# Side-chain replacements in a minibinder against a DUF4440 domain-containing protein

## The starting design

The starting design was a 75-residue minibinder that lay against its target, a DUF4440 domain-containing protein, through a strand and a helix.

Target sequence: MAGYWRSDSLRFVSTQGITYGWQATLDRYRQRYPDAASRGTLRFEIVSTELLSDDSAFLVGRFFLTRPEKGDADGYFTLLWRKIDGAWVIVVDHTG

Starting binder sequence: ELEEVFEELGFSPETTAELLAELRDRVRISGTTVTITKDLDSGEEEEDPEELFERQGVYLRVGMALNQRIRREQQ

Computed backbone of the complex, before any changes:
């Protein structure tokens, strides 16, 4: 089970504030990508990772969104990962 | 080498085959930087945003594993 932590405790942090929980984060993702024109191609650059412990990790990355009709966007993000129930999941995503 | 990464992540053989088909042309490595491209435009059919969100998480986990592997090899 990889991906975003399916929990009310997931945090998504951005310039617009903090979204708490997996469902609220999904709802925000839907608002960002409501139709094909807003979706384009998303490129992730994984810049660095660090294993902080046996069950925690930190990732720094950069994203690039290419949208033919909406224009391009890019930024940096960081992810805090935890190993929960044997699976690595994102518990904090900070995208700026 | 992607196959080894997927095994380390605990994916089933079926999930591994799916991810290999998706990522074969989408992963680039330069030094220690891993780049993964994800199409958010699925053509004529609207993909479920939940599936896109979950797939994003999987791609990021793969990127983390690859970066860690590359860093160990360059130590």
């Amino acid at each position: 089970m990889a991906g975003y932590w399916r929990s009310d405790s997931l945090r998504f942090v951005s310039t617009q504030g903090i979204t708490y929980g997996w469902q609220a984060t999904l709802d925000r993702y839907r608002q960002r990508y409501p139709d094909a024109a807003s979706r384009g191609t998303l490129r992730f650059e994984i810049v660095s990772t660090e294993l902080l412990s046996d069950d925690s990790a930190f990732l720094v990355g950069r994203f690039f969104l290419t949208r033919p009709e909406k224009g391009d966007a890019d930024g940096y993000f960081t992810l805090l990962w935890r190993k929960i129930d044997g699976a690595w999941v994102i518990v904090v995503d900070h995208t700026g | 080498e992607l196959e080894e990464v997927f095994e380390e992540l605990g994916f089933s053989p079926e999930t591994t085959a799916e991810l290999l088909a998706e990522l074969r042309d989408r992963v680039r490595i330069s030094g220690t930087t891993v780049t993964i491209t994800k199409d958010l435009d699925s053509g004529e059919e609207e993909e479920d945003p939940e599936e896109l969100f979950e797939r994003q998480g999987v791609y990021l986990r793969v990127g983390m594993a690859l970066n860690q592997r590359i860093r160990r090899e360059q130590q």

Binder strand 2 paired with the target through backbone hydrogen bonds, from V34, I36, K38 and L40 to target I46, F44, L42 and G40, respectively. Along binder helix 3, E50 and E54 formed salt bridges with target R6, F53 lay against a target helix, and L60 and M64 covered a largely nonpolar patch of sheet.

All structures, and every gain, loss or lack of change described here, were computed rather than measured. Each step was compared with the parent, the best design up to that point.

## Step 1: D39T, L40D and D41M

D39T, L40D and D41M were together predicted to be tolerated, without improving on the parent. Binder T39 lost the hydrogen bond to target T41, and D40 lost the leucine's contacts with target Y33, R39, G40 and L42. Binder M41 hydrogen-bonded to target R39 through the backbone, perhaps compensating. The parent was kept.

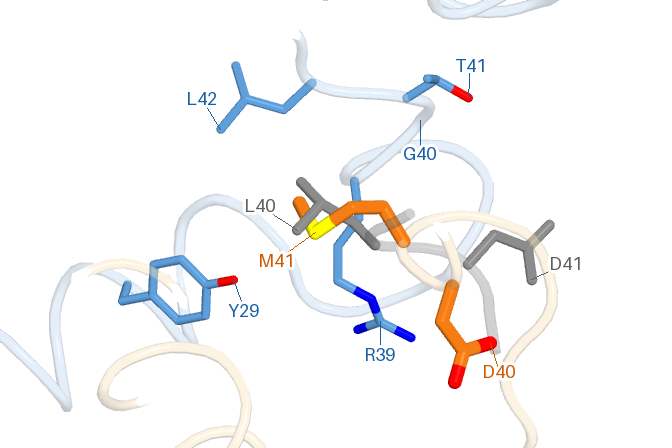
L40D and D41M near target Y29, R39, G40, T41 and L42, with the old binder laid onto the new pose, old side chains gray, new ones orange and target residues blue. Here and below, any dashes link polar atoms that lie close in one sampled model; the discussion ignores those that don't recur across predictions.

## Step 2: I36Q and E54K

The design carrying I36Q and E54K was predicted to bind far worse and was dropped. It could not be placed reliably on the target. Binder I36 had paired with target F44, and E54 had formed a salt bridge with target R6. A lysine there might repel that arginine, although neither replacement was tested alone.

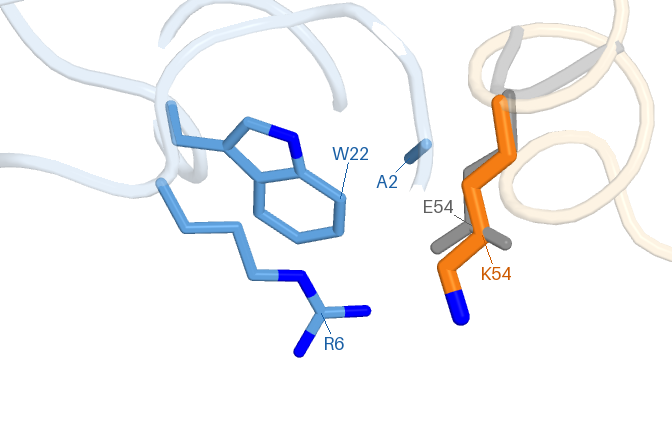
E54K with target A2, R6 and W22.

## Step 3: F11Y and Q68L

F11Y with Q68L was computed to be favorable, giving a new parent. In a binder loop, F11 had only grazed target A2, whereas Y11 rested against target M1. On helix 3, L68 gave up the glutamine's hydrogen bonds to target T49 but still touched T49 and L51, a plausible setting for a nonpolar side chain. Binder R61 also gained a hydrogen bond to the backbone of target M1.

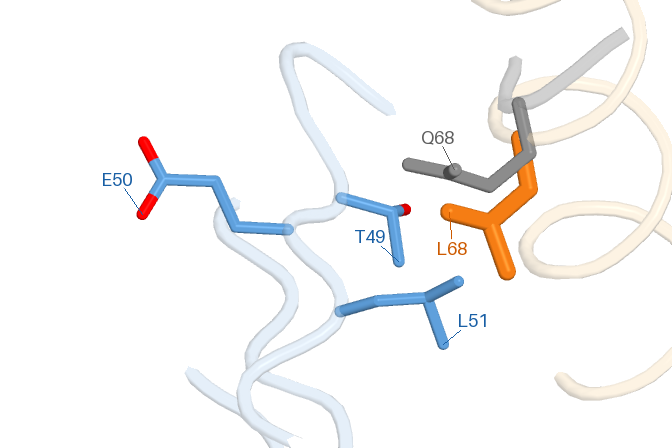
Q68L with target T49, E50 and L51.

## Step 4: K38Y, F53D and N67L

With K38Y, F53D and N67L, the design was expected to be a much weaker binder and was discarded. No reliable pose emerged. Binder K38 had paired with target L42, F53 had nestled among target Y4, W22, T25, L26 and Y29, and N67 had hydrogen-bonded to target T49. Placing a charge among nonpolar groups and removing the asparagine's amide could both have been costly.

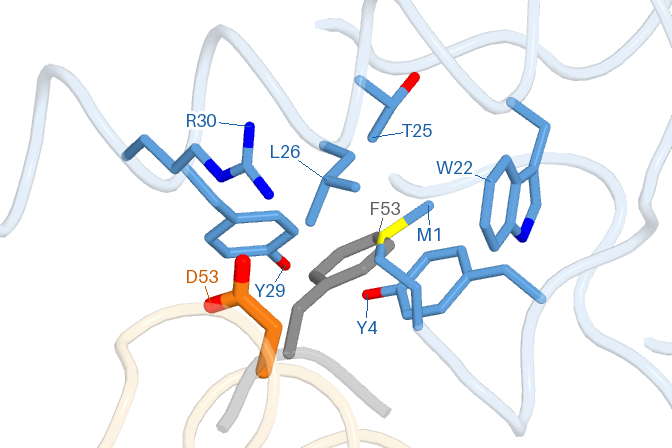
F53D with target Y4, W22, T25, L26 and Y29.

## Step 5: D41I, G63I and L68I

The combination of D41I, G63I and L68I was predicted to be severely damaging and was not retained. Its position on the target was uncertain. Binder D41 had touched target A36 and G40, G63 had lain close to target I46, and L68 had met target T49 and L51. Isoleucine's branched bulk may have fitted poorly in helix 3, particularly in place of glycine.

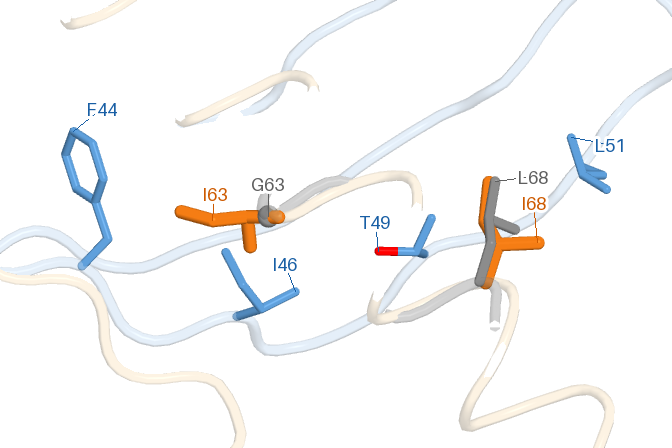
L68I and G63I with target F44, I46, T49 and L51.

## Step 6: T15E and D41N

T15E and D41N produced a design that was predicted to bind better, and it became the parent. Binder E15, on helix 2, just reached target M1, where threonine had made no lasting contact. In the loop, N41 traded the aspartate's contacts with target G40 for a hydrogen bond to the backbone of target A36. An amide can donate such a bond while a carboxylate cannot, which may have contributed.

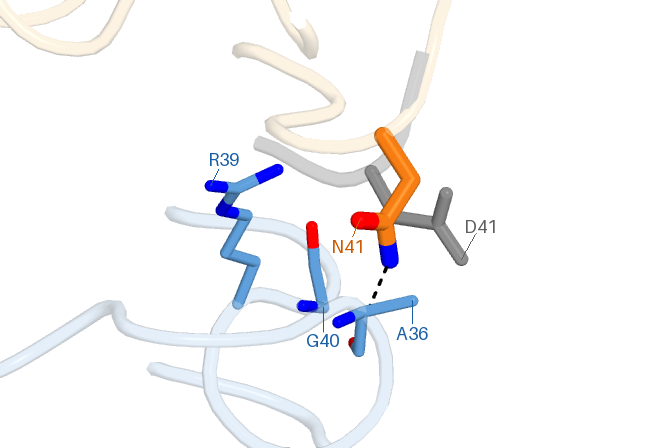
D41N with target A36, R39 and G40.

## Step 7: T33I, I36V and G63A

T33I, I36V and G63A were computed to be roughly neutral, so the parent stood. Binder I33 leaned on target E45, V36 kept the backbone pairing with target F44, and A63 met target I46, which glycine had only brushed. Lost contacts between binder V34 and target I46, and between binder R61 and target W88, may have offset these additions.

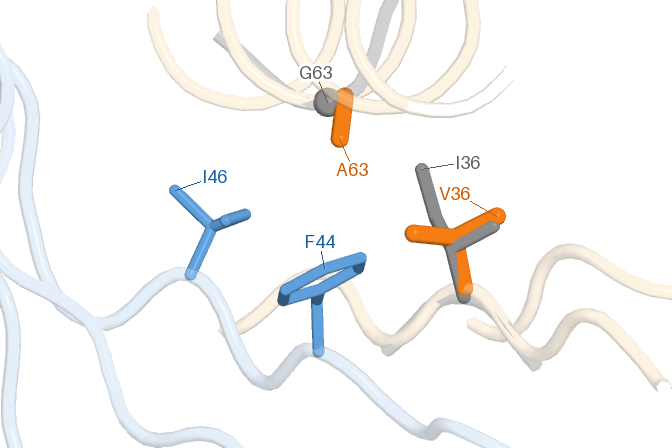
I36V and G63A with target F44 and I46.

## Step 8: G57N and R61Y

G57N with R61Y was computed to be strongly unfavorable and was set aside. Binder N57 added contacts with target A2, G3 and Y4, where glycine had sat lightly. Binder Y61 still touched target W81 and W88 but lost the arginine's hydrogen bonds to the backbones of target M1, A2 and W88. That loss, or crowding at position 57, could have outweighed the new contacts.

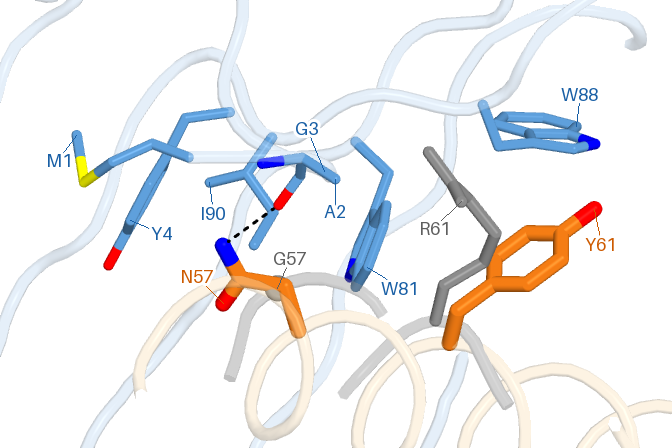
R61Y and G57N with target M1, A2, G3, Y4, W81 and W88.

## Step 9: L9F, I36V and R72N

The design with L9F, I36V and R72N was predicted to bind much worse, leaving the parent in place. Binder F9, on helix 1, made fuller contact with target W88 than leucine had, V36 remained paired with target F44, and N72 lost a marginal contact with target L51. These small shifts did not explain the outcome. I36V had appeared in a neutral combination in step 7, which cast more suspicion on the other replacements.

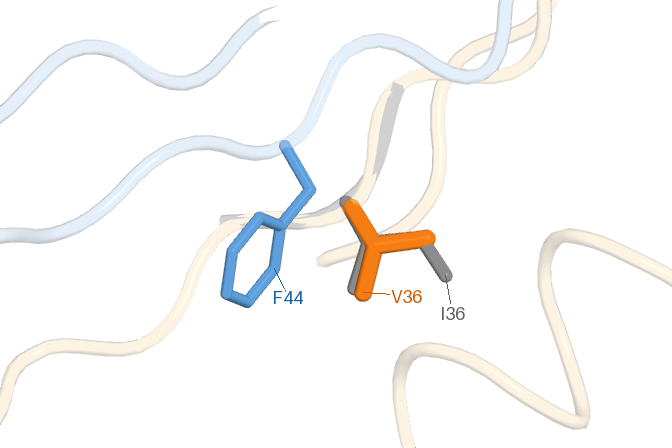
I36V with target F44.

## Step 10: L52A, L68R and R71L

L52A, L68R and R71L, all on helix 3, were predicted to be advantageous and were carried forward. Binder A52 still touched target Y29, and R68 stayed against target T49 and L51, presumably through its aliphatic stem. Binder L71 lost the arginine's hydrogen bond to the backbone of target T49. Elsewhere, binder K38 gained a hydrogen bond to target Y29, possibly given room by the smaller alanine. The contacts did not single out a cause.

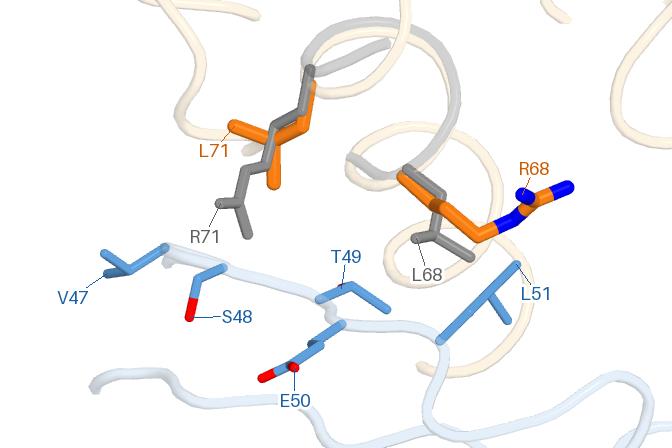
L68R and R71L with target S48, T49, E50 and L51.

## Step 11: V34A and L71S

A weaker binder was expected from V34A with L71S, and neither was adopted. Binder A34 preserved the backbone bond to target I46, while S71 lost the leucine's faint contact with target S48 and T49. The interface offered little explanation, though alanine favors strands less than valine does, and serine favors helices less than leucine.

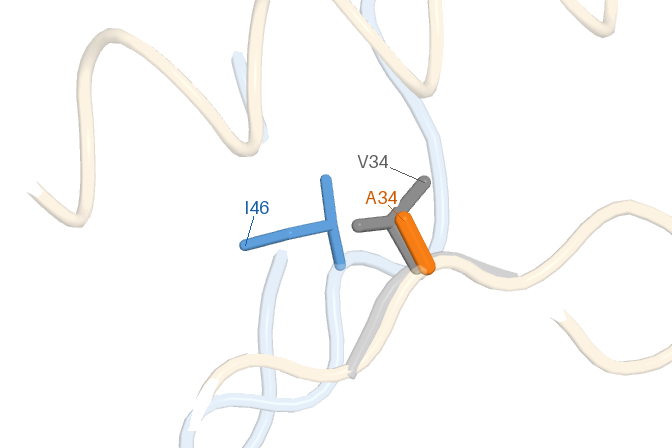
V34A with target I46.

## Step 12: V34L, L60I and R68H

V34L, L60I and R68H were predicted to be highly damaging and were discarded. The model yielded no dependable arrangement of the complex. Binder V34 had paired with target I46, R68 had rested on target T49 and L51, and L60 had fitted among target F44, F77, L79, W81 and I90. That pocket may be sensitive to side-chain shape, but L60I was not isolated.

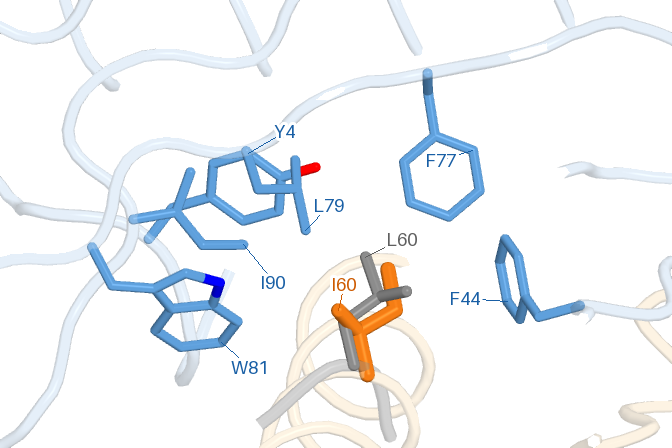
L60I with target F44, F77, L79, W81 and I90.

## Step 13: T37E and K38M

The predicted effect of T37E and K38M was negligible, and the parent was retained. Binder E37 kept contact with target T41 and reached the oppositely charged target R43. Binder M38 exchanged the lysine's hydrogen bond to target Y29 for contact with target F44, while its backbone stayed paired with target L42. The strand apparently accommodated different side chains here.

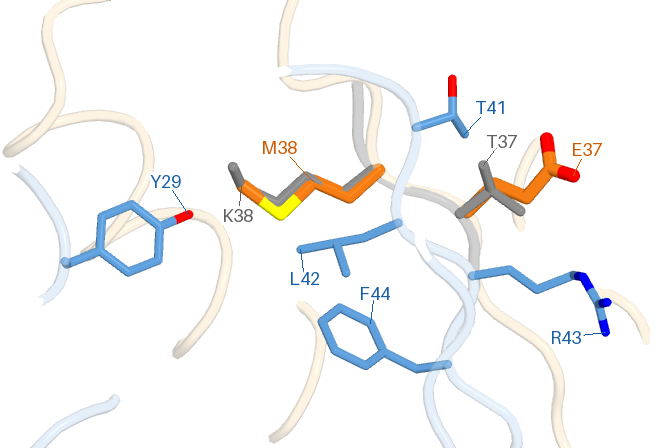
K38M and T37E with target Y29, T41, L42, R43 and F44.

## Step 14: N67D and R68T

N67D with R68T was computed to be unfavorable and was not kept. Binder D67 still hydrogen-bonded to target T49 but no longer touched target S48, and T68 remained against target T49 and L51. With so much preserved, the cost may have come from partly burying a carboxylate or from threonine's low helix preference.

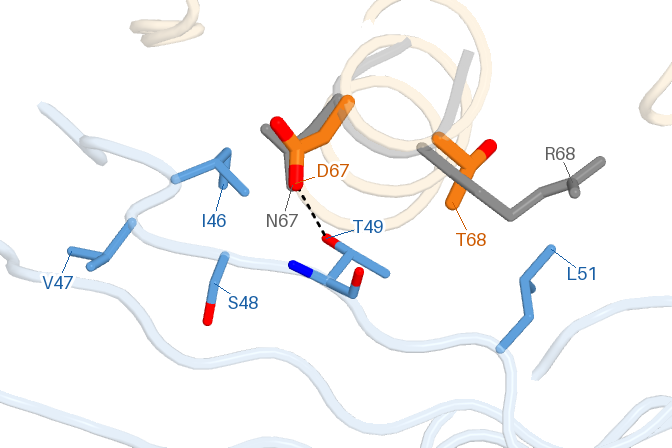
N67D and R68T with target I46, S48, T49 and L51.

## Step 15: G57T, R61E and L71H

After G57T, R61E and L71H, the design was expected to be a far weaker binder, so the parent stayed. Binder T57 pressed against target G3, W81 and I90, while H71 made no persistent contact. Binder E61 lost the arginine's hydrogen bonds to the target backbone, which glutamate cannot donate. As in step 8, filling position 57 and removing R61 could not be told apart.

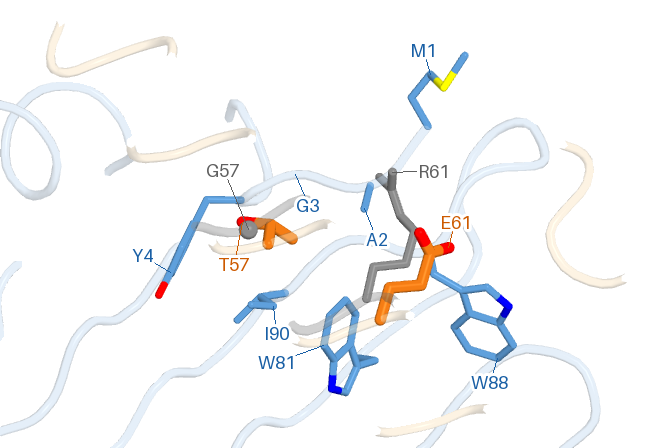
R61E and G57T with target M1, A2, G3, W81, W88 and I90.

## Step 16: N41S and F53Q

N41S and F53Q gave a design predicted to bind substantially worse, and it was dropped. Binder S41 lost the contacts that asparagine made in this parent with target D35 and R39. Binder Q53 still touched target Y4, L26 and Y29 but not W22 or T25. As with aspartate in step 4, a polar side chain probably substituted poorly for the ring.

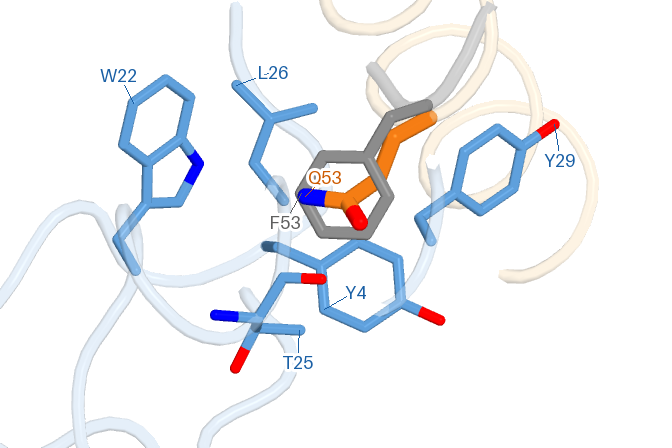
F53Q with target Y4, W22, T25, L26 and Y29.

## The final design

The best design came from step 10 and carried F11Y, T15E, D41N, L52A, Q68R and R71L relative to the start. It was predicted to bind far better than the starting design, with a confidently modelled interface.

Final binder sequence: ELEEVFEELGYSPEETAELLAELRDRVRISGTTVTITKDLNSGEEEEDPEEAFERQGVYLRVGMALNRRILREQQ

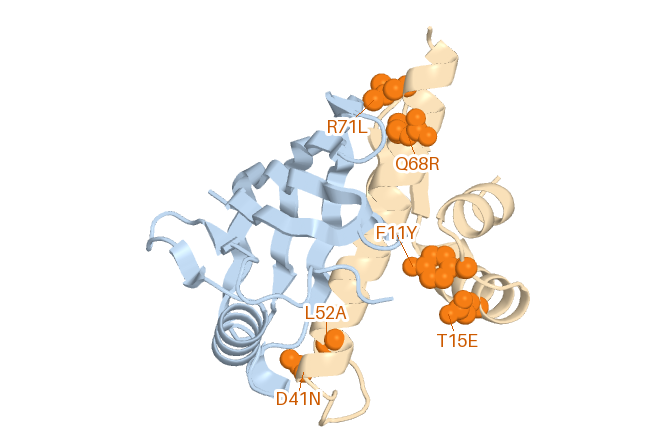
The whole final complex, with the target pale blue, the binder pale orange and side chains that differ from the start shown as orange spheres.

## What the target wants from a binder

The predictions favored a binder strand paired with target G40 to I46 through positions 34, 36, 38 and 40, where several side-chain changes were tolerated. On helix 3, they favored an aromatic ring at 53 against target W22 and Y29, leucine at 60 and methionine at 64 on the sheet around target W81, and glutamates at 50 and 54 facing target R6. Binder R61 and N67 supplied hydrogen bonds to the target backbone. Improved designs included asparagine at 41, alanine at 52 and leucine or arginine at 68.

The predictions argued against polar residues at binder position 53, reversing the charge at 54, replacing G57 together with R61, a bulky side chain at 63, and branching close to the backbone at 60 or 68. Because every step combined replacements, these preferences remained inferences, and those for positions 50 and 64 rested on modelled contacts alone.